Student: The target is a Barstar (barnase inhibitor) domain-containing protein from Actinomycetes, and the binder is an 85-residue minibinder. Here are the starting sequences.
Target: MIDFTSPGGPWVHEVEQATVNQLLAPIESADGMVTRFDGRRMRTLDALFQEYVREFMLPEYFGWNWPAFDECMTDLEWMPAKRYLTIVDHAGEVLKEDLGELPTYLRQMEDIGRHWSRAFALGPDWGGGEVPYHTVLVRAD
Starting binder: MSRSEKLGDIVLIRASIWHKNNEKVKPWTGVIDLEDYPTLEEAIEEAKKLIEENIDDALEEAKAEGYKEEDLSIYVSIRLREKRR

Modelled complex:
Amino acid sequence: MIDFTSPGGPWVHEVEQATVNQLLAPIESADGMVTRFDGRRMRTLDALFQEYVREFMLPEYFGWNWPAFDECMTDLEWMPAKRYLTIVDHAGEVLKEDLGELPTYLRQMEDIGRHWSRAFALGPDWGGGEVPYHTVLVRAD
Amino acid sequence: MSRSEKLGDIVLIRASIWHKNNEKVKPWTGVIDLEDYPTLEEAIEEAKKLIEENIDDALEEAKAEGYKEEDLSIYVSIRLREKRR
């Protein structure tokens, strides 16, 4: 059983479509931020960044590259939450037209989750305590 | 001197070196608590010092691990932050 309320890793999870609705239905609550992407809209790096810009309201200074993505996703001051959960449906489609970028995306989402789990990075008073941030890749299709 | 002139609660510094293959190398985070400094100006000077020292060290470590300097880019951000809500 995957516990998306735990700040500890692993932070990137692959699940099959058949089980996803049972795992995710209880998590859609007002206590955290649940973001849901359609991997079919994320087939290039630019398209992936566009979906993140839209859902996370990334600021105007977002530079449309991995370092900028890392900076914004480890900040999120404009969208504070006690927990973050990102769900990517049709995960097999993600970066299908930019496959060289896929390892970077997976590594980034793991690193982002690790960042949010550590109290020392920002200290408990600044919201950098143990905040769960998990990414669920729904494998179907 | 006025405590009401304090802006935010911390100076958050993020620095990292990135390879042209999109690998993040030698990430570093620094936090300066503004309560420890009489003025924002003094806190910013400390931030500058920390950035210079840590970037130099990170570059030397990356080169020792075999990275070529021309393949590396340095990213640094500094921001004032308040307590998360």
């Amino acid at each position: 059983m995957i516990d998306f309320t735990s700040p500890g890793g692993p932070w990137v999870h692959e699940v099959e479509q058949a089980t996803v609705n049972q795992l995710l239905a209880p998590i859609e609550s007002a206590d955290g931020m649940v973001t849901r992407f359609d991997g079919r809209r994320m087939r290039t790096l630019d398209a992936l960044f566009q979906e993140y810009v839209r859902e996370f309201m990334l600021p105007e200074y977002f530079g449309w590259n991995w370092p900028a993505f890392d900076e914004c996703m480890t900040d999120l001051e404009w969208m504070p939450a006690k927990r973050y959960l990102t769900i990517v449906d049709h995960a097999g489609e993600v970066l299908k037209e930019d496959l060289g970028e896929l390892p970077t995306y997976l590594r980034q989402m793991e690193d982002i989750g690790r960042h949010w789990s550590r109290a020392f990075a920002l200290g408990p008073d600044w919201g950098g305590g143990e905040v769960p941030y998990h990414t669920v890749l729904v494998r179907a299709d | 001197m006025s405590r009401s002139e304090k802006l935010g609660d911390i100076v958050l510094i993020r620095a990292s070196i990135w390879h042209k293959n999109n690998e993040k190398v030698k990430p570093w985070t620094g936090v300066i608590d503004l309560e420890d400094y009489p003025t924002l100006e003094e806190a910013i000077e400390e931030a500058k010092k920390l950035i210079e020292e840590n970037i130099d060290d990170a570059l030397e470590e990356a080169k020792a691990e075999g990275y070529k300097e021309e393949d590396l880019s340095i990213y640094v951000s500094i921001r004032l932050r308040e307590k998360r809500r």
How does the starting design sit?

Tutor: Its three strands, and the loop after the third, lie against target helices and nearby loops. On strand 1, the binder's Trp18 packs against the target's Trp66, Pro67 and Asp70, while Arg14 meets Glu71, Thr74 and His115. On strand 2, Asn22 hydrogen-bonds to Glu101 and Lys24 pairs with Asp70. On strand 3, Arg79 and Arg81 face acidic residues, including Asp75. In the loop, Lys83 and Arg84 lie near Asp125 and Trp116. All of this is modelled: no laboratory measurement stands behind the structures or the binding outcomes.

Student: The first mutation is Leu12→Lys, on strand 1. Leu12 has no steady contact with the target. Would the binder be predicted to hold on more firmly?

Tutor: Yes, far more firmly by prediction, so Lys12 enters the current lead. Its side chain hydrogen-bonds to the backbone of the target's Thr74 and forms a salt bridge with Asp75. A likely reason is that a positive charge suits this acidic spot, where leucine offers none.

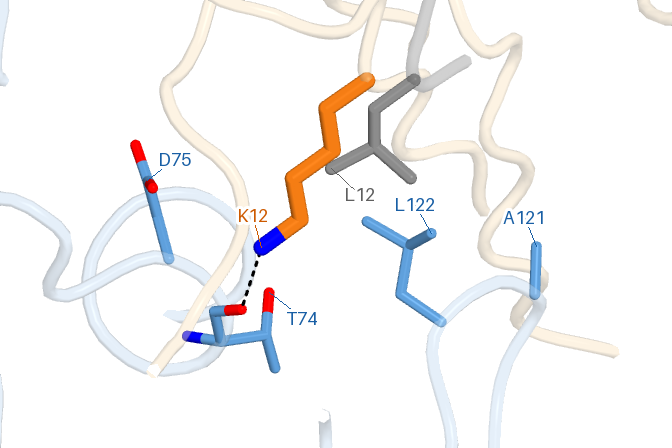
Leu12→Lys beside target residues Thr74, Asp75, Ala121 and Leu122, with the old side chain gray, the new one orange and the target blue. Only one of the repeated predictions is pictured each time, with dashes for its possible hydrogen bonds; the text follows the consensus of the predictions, so the two can differ.

Student: Next is Arg84→Asn, in the loop after strand 3. Arg84 packs against the target's Trp116. Can this be regarded as beneficial for predicted engagement?

Tutor: No, it is detrimental: predicted binding is worse, and Arg84 stays. Asn84 only grazes Asp125. Asparagine is shorter and uncharged, which probably leaves it less to offer both the tryptophan and the nearby acid.

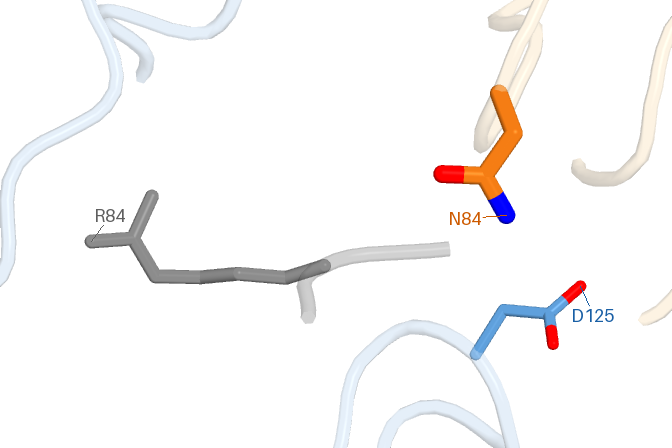
Arg84→Asn near target residue Asp125, with the old binder laid onto the new pose.

Student: Now Lys12→Asn, at the position that bonds to Thr74 and Asp75. Gain, loss or neutral for predicted binding?

Tutor: Loss, and a large one in the predictions. The current lead keeps Lys12. Asn12 makes no steady contact, and the whole pose shifts. Asparagine is polar but carries no charge, so the pairing with Asp75 cannot form, which may be what hurts.

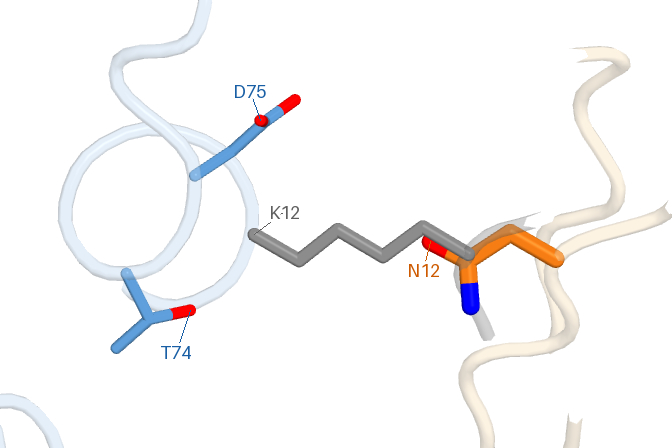
Lys12→Asn beside target residues Thr74 and Asp75.

Student: This round pairs two strand 3 mutations, Arg79→Gln and Arg81→Tyr. Arg79 packs on the target's Tyr61 and pairs with Glu71; Arg81 pairs with Asp75 and Glu77. Does the variant retain, exceed or fall short of the lead's predicted binding?

Tutor: It falls far short, so both arginines remain. Gln79 hydrogen-bonds to Tyr61, and Tyr81 to Asp75, but the salt bridges are gone. Losing two positive charges opposite acids is a plausible cause, though the pair doesn't show which loss matters more.

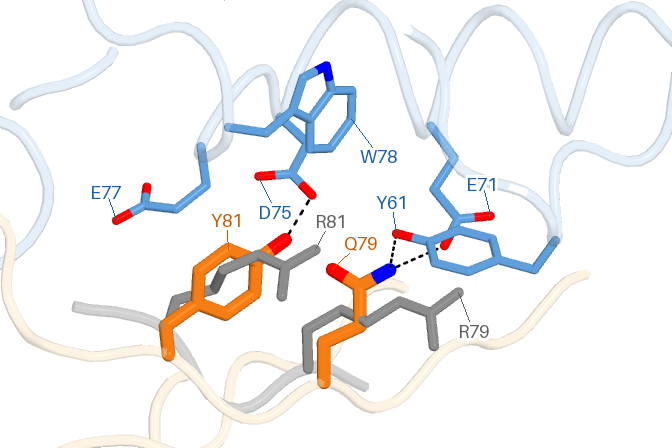
Arg79→Gln and Arg81→Tyr facing target residues Tyr61, Glu71, Asp75, Glu77 and Trp78.

Student: Another pair: Arg14→Lys on strand 1 with Arg79→Gln on strand 3. Arg14 pairs with Asp70, packs on Thr74 and hydrogen-bonds to Thr74 and His115; Arg79 is as before. True or false: the pair strengthens predicted binding?

Tutor: False; binding is predicted to get much weaker, and neither mutation is kept. Lys14 picks up hydrogen bonds around Glu71 and Thr74 but loses Asp70 and His115. Gln79 hydrogen-bonds to Tyr61 and Glu71 without a charge to pair with Glu71. That lost charge may contribute, but the two effects can't be separated.

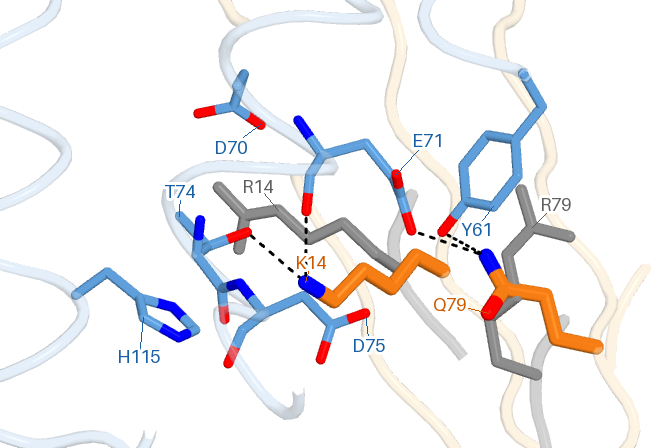
Arg14→Lys and Arg79→Gln among target residues Tyr61, Asp70, Glu71, Thr74, Asp75 and His115.

Student: Arg81→Pro changes strand 3 alone, where Arg81 pairs with Asp75 and Glu77. Is the binder predicted to be improved?

Tutor: It appears not; predicted binding worsens greatly, and Arg81 stays. Pro81 has no steady contact, and the pose shifts. Proline has no charge to offer the two acids, which probably explains at least part of the drop.

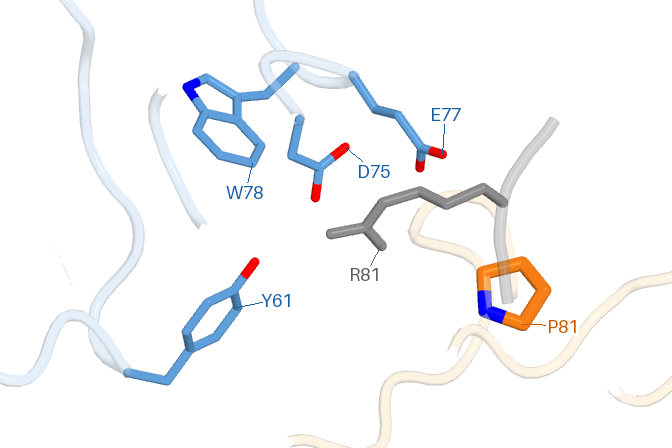
Arg81→Pro near target residues Tyr61, Asp75, Glu77 and Trp78.

Student: Here Lys12→Leu comes with Glu82→Arg. Lys12 bonds to Thr74 and Asp75, and Glu82, in the loop, makes a backbone hydrogen bond to the target's Glu77. Would this variant be expected to hold the target more firmly?

Tutor: No, far less firmly by prediction, and the lead is unchanged. Leu12 has no steady contact, and Arg82 only brushes Glu77 and Trp126. The loss of charge at position 12 fits the earlier rounds there, but Arg82 could contribute too.

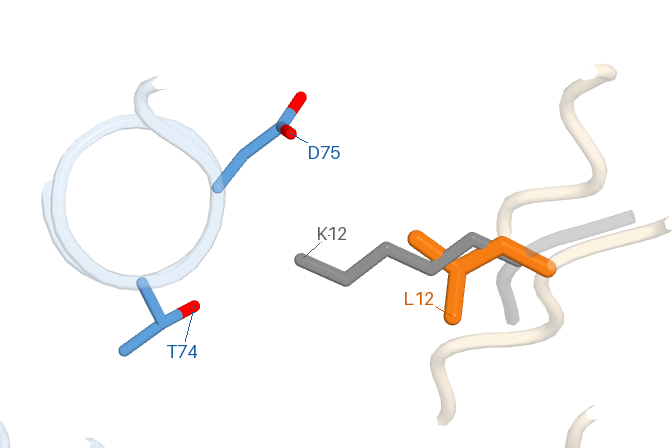
Lys12→Leu beside target residues Thr74 and Asp75.

Student: Lys24→Asn on strand 2 joins Arg81→Tyr on strand 3. Lys24 pairs with Asp70 and Asp111 and hydrogen-bonds to Gln108; Arg81 pairs with Asp75 and Glu77. Can the pair be called beneficial for predicted engagement?

Tutor: No, it is strongly detrimental in the predictions, so both original residues stay. Asn24 makes only slight contact with its old partners, Tyr81 keeps a hydrogen bond to Asp75, and the pose shifts. Two positive charges near acids disappear together, a possible cause that can't be assigned to either position.

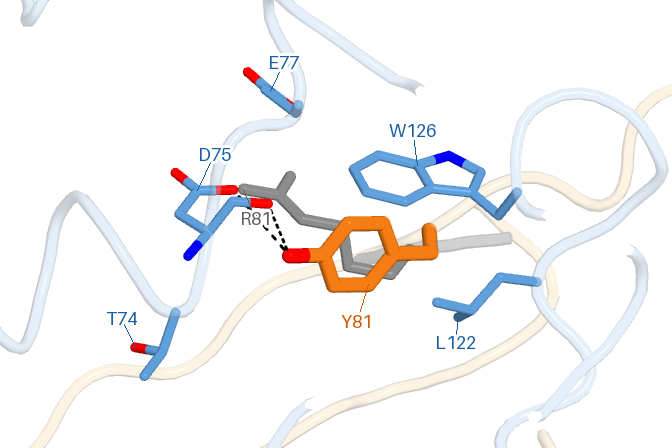
Arg81→Tyr near target residues Thr74, Asp75, Glu77, Leu122 and Trp126, with the old binder laid onto the new pose.

Student: Glu23→Gln is on strand 2, where Glu23 lightly touches the target's Arg107. How would you label it for predicted binding: gain, loss or neutral?

Tutor: Loss, a plain one by prediction; Glu23 stays. Gln23 touches Arg107 just as lightly, so the contacts explain little. Glutamine does lack the negative charge that could favor a nearby arginine, which may matter.

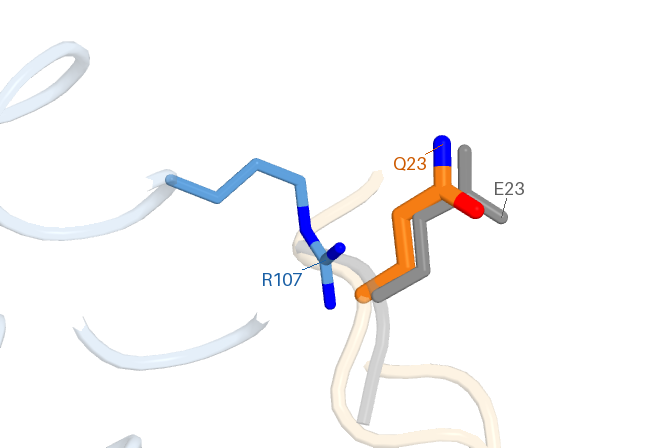
Glu23→Gln beside target residue Arg107.

Student: Arg84→Asp returns to the loop residue that packs on Trp116. Does it retain, exceed or fall short of the lead's predicted binding?

Tutor: It falls short, and Arg84 remains in the lead. Asp84 sits close to the target's Asp125, so two negative charges face each other. Repulsion there is a reasonable inference.

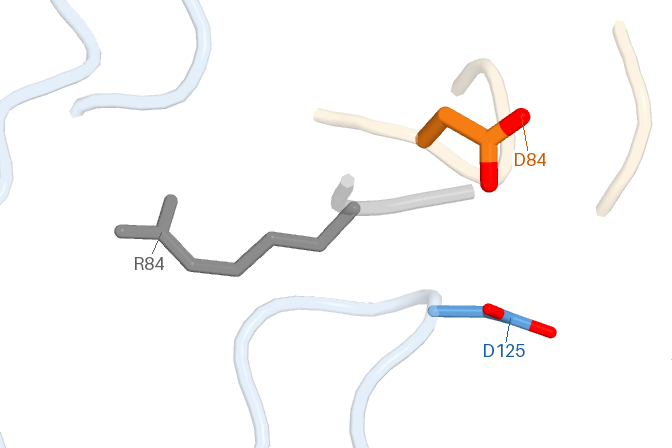
Arg84→Asp near target residue Asp125, with the old binder laid onto the new pose.

Student: Asn22→Phe is on strand 2. Asn22 hydrogen-bonds to Glu101 and packs on Thr104. True or false: the mutation strengthens predicted binding?

Tutor: False; binding is predicted to be much weaker, and Asn22 is retained. Phe22 packs on the target's Trp66, but its side chain cannot hydrogen-bond to Glu101. Aromatic contact probably doesn't make up for that lost polar one.

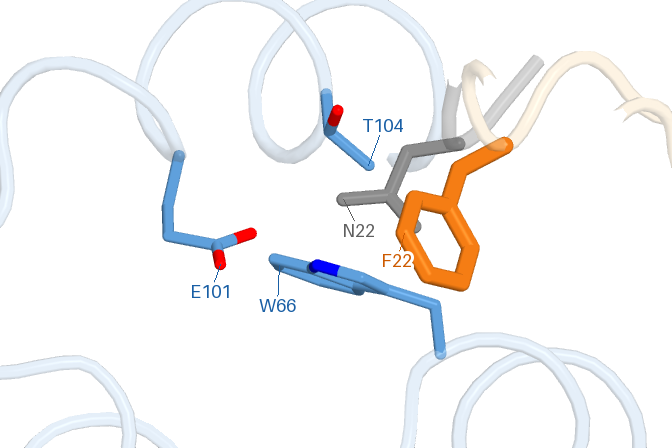
Asn22→Phe among target residues Trp66, Glu101 and Thr104.

Student: Lys24→Leu tests strand 2 by itself. Lys24 has its salt bridges with Asp70 and Asp111, plus the hydrogen bond to Gln108. Is the binder predicted to be improved?

Tutor: It appears so: predicted binding is better, and Leu24 joins Lys12 in the current lead. Leu24 packs on Asp111 but gives up both salt bridges and the hydrogen bond. The contacts don't readily explain the gain.

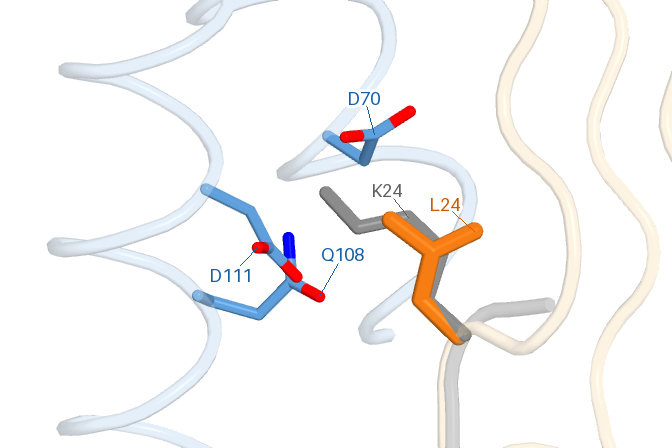
Lys24→Leu near target residues Asp70, Gln108 and Asp111.

Student: Glu23→Gln returns, now with Arg84→Met. Glu23 still touches Arg107 lightly, while Arg84 hydrogen-bonds to Tyr84 and the backbone of Leu76 and packs on Pro80, Trp116 and Leu122. Would this pair be predicted to grip more firmly?

Tutor: No, far less firmly, so neither is adopted. Met84 packs on Trp126, and Gln23 shifts to slight contact with Asp70, Gln108 and Asp111. Methionine cannot replace arginine's charge or hydrogen bonds, a likely handicap, though Gln23 may share the blame.

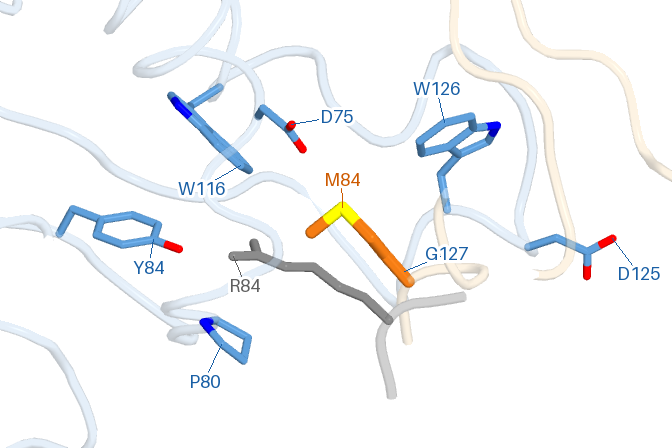
Arg84→Met among target residues Asp75, Pro80, Tyr84, Trp116, Asp125, Trp126 and Gly127.

Student: Glu82→Lys is in the loop. Glu82 makes a backbone hydrogen bond to Glu77. Is it beneficial for predicted engagement?

Tutor: No, it is inconsequential: predicted binding is about the same, and the lead keeps Glu82. Lys82 makes the same backbone hydrogen bond. Since the side chain isn't involved in it, that probably explains the tolerance.

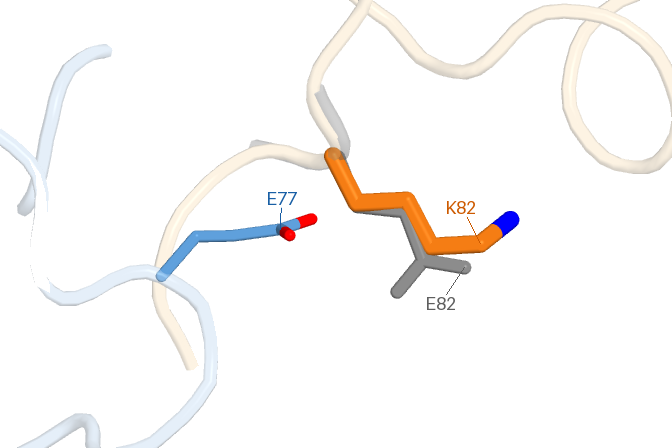
Glu82→Lys beside target residue Glu77.

Student: Glu23→Arg puts a positive charge where Glu23 lightly touches Arg107. Gain, loss or neutral in the predictions?

Tutor: Loss, and a large one; Glu23 stays. Arg23 forms salt bridges with Asp70 and Asp111, yet the prediction still falls. Placing a positive charge near the target's Arg107 may be unfavorable, but the new contacts alone would not foretell this result.

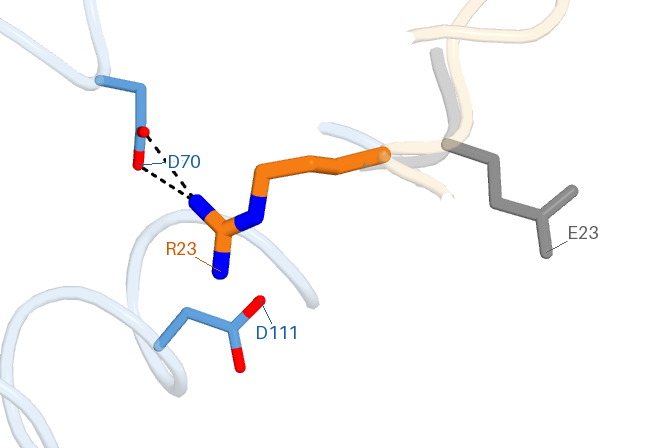
Glu23→Arg near target residues Asp70 and Asp111, with the old binder laid onto the new pose.

Student: Ile13→Ser on strand 1 is combined with Glu82→Lys. Ile13 has no steady target contact, and Glu82 has its backbone bond to Glu77. Does the variant retain, exceed or fall short of the lead's predicted binding?

Tutor: It exceeds it, plainly, so Ser13 and Lys82 both enter the current lead. Ser13 makes no steady contact either, and Lys82 now only skims Glu77 and Trp126. Because Glu82→Lys alone changed little, Ser13 probably matters here, alone or in combination. The contacts don't show how.

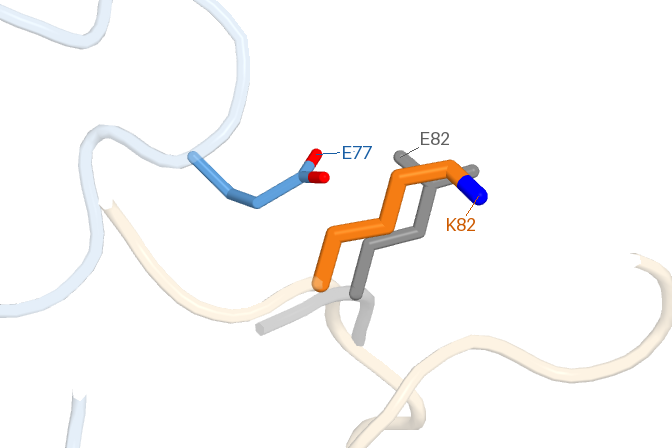
Glu82→Lys beside target residue Glu77.

Student: Arg81→Lys is on strand 3. Arg81 hydrogen-bonds to Tyr61, pairs with Asp75 and packs on Glu77. True or false: it strengthens predicted binding?

Tutor: False; predicted binding is essentially unchanged, and Arg81 stays. Lys81 keeps the Tyr61 and Asp75 contacts and also pairs with Glu77. Preserving the positive charge is probably what makes the swap tolerable.

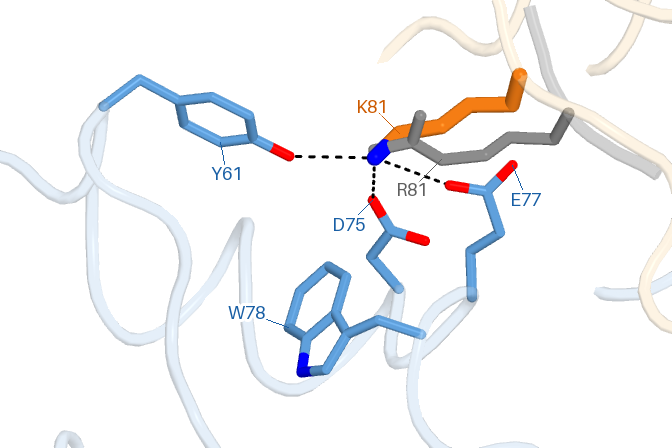
Arg81→Lys facing target residues Tyr61, Asp75, Glu77 and Trp78.

Student: Val31→Thr on strand 2 comes with Lys82→Val in the loop. Val31 packs on the target's Trp126, and Lys82 lightly touches Glu77 and Trp126. Is the binder predicted to be improved?

Tutor: It appears not; predicted binding worsens greatly, and both mutations are dropped. Neither new residue has steady contact, and the pose shifts. Threonine is more polar than valine, perhaps a poorer match for tryptophan, but the pair leaves the cause open.

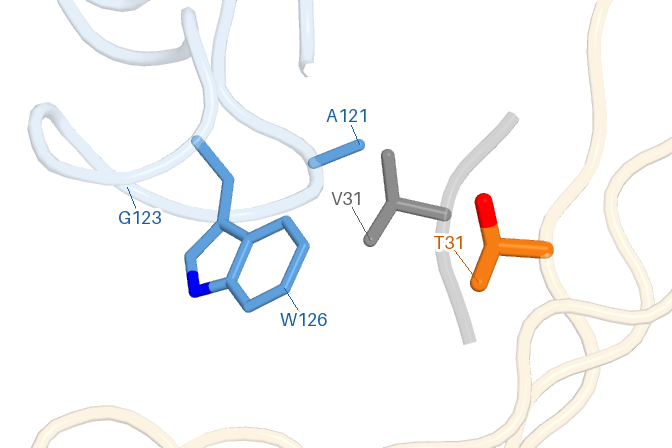
Val31→Thr near target residues Ala121, Gly123 and Trp126.

Student: Lys83→Ala is in the loop, where Lys83 packs on Asp125 and forms a salt bridge with it. Would the binder be predicted to hold more firmly?

Tutor: No, about as firmly as before, so Lys83 stays. Ala83 still packs on Asp125 without the salt bridge. That charge pair probably adds little here.

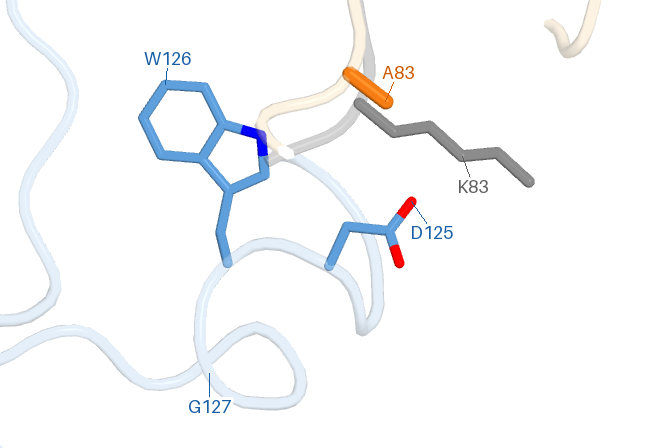
Lys83→Ala near target residues Asp125, Trp126 and Gly127.

Student: Which design finishes as the overall best?

Tutor: The one carrying Leu12→Lys, Ile13→Ser, Lys24→Leu and Glu82→Lys, predicted to bind far better than the start.
Final binder: MSRSEKLGDIVKSRASIWHKNNELVKPWTGVIDLEDYPTLEEAIEEAKKLIEENIDDALEEAKAEGYKEEDLSIYVSIRLRKKRR

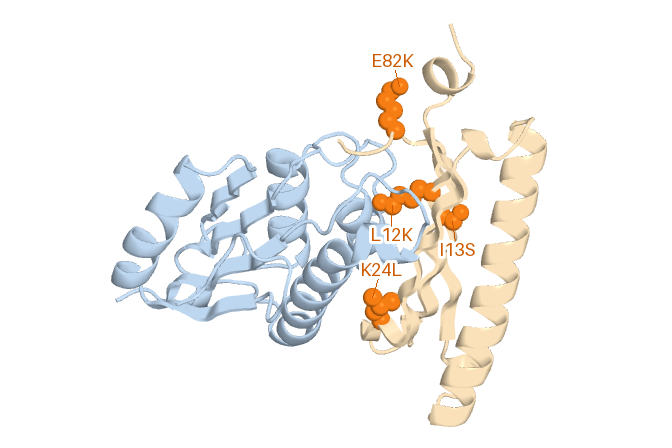
The whole final complex, with the target pale blue, the binder pale orange and the side chains that differ from the start shown as orange spheres.

Student: What does this target want from a binder?

Tutor: The predictions favor positive side chains opposite its acidic patch. Position 12 wants lysine near Asp75; asparagine fails there, and leucine does too in a paired test. Position 81 accepts arginine or lysine, but not proline. Arg79 and Arg14 look worth keeping beside Glu71 and Asp70, though they were changed only in combinations.

In the loop, keep Arg84, which reaches Trp116 and Tyr84; asparagine and aspartate both weaken the prediction. Position 83 tolerates alanine, and position 82 accepts glutamate or lysine.

On strand 2, favor a polar asparagine at 22, glutamate at 23 and leucine at 24. Val31 appears to suit Trp126, but its test was also paired. Trp18 packs among Trp66, Pro67, Asp70 and Gln108, and was never varied.

Avoid negative charge near Asp125, and avoid removing positive charge near Asp75. Don't simply count salt bridges, either: Arg23 gains two and is predicted to do worse, while Leu24 gives two up and is predicted to do better.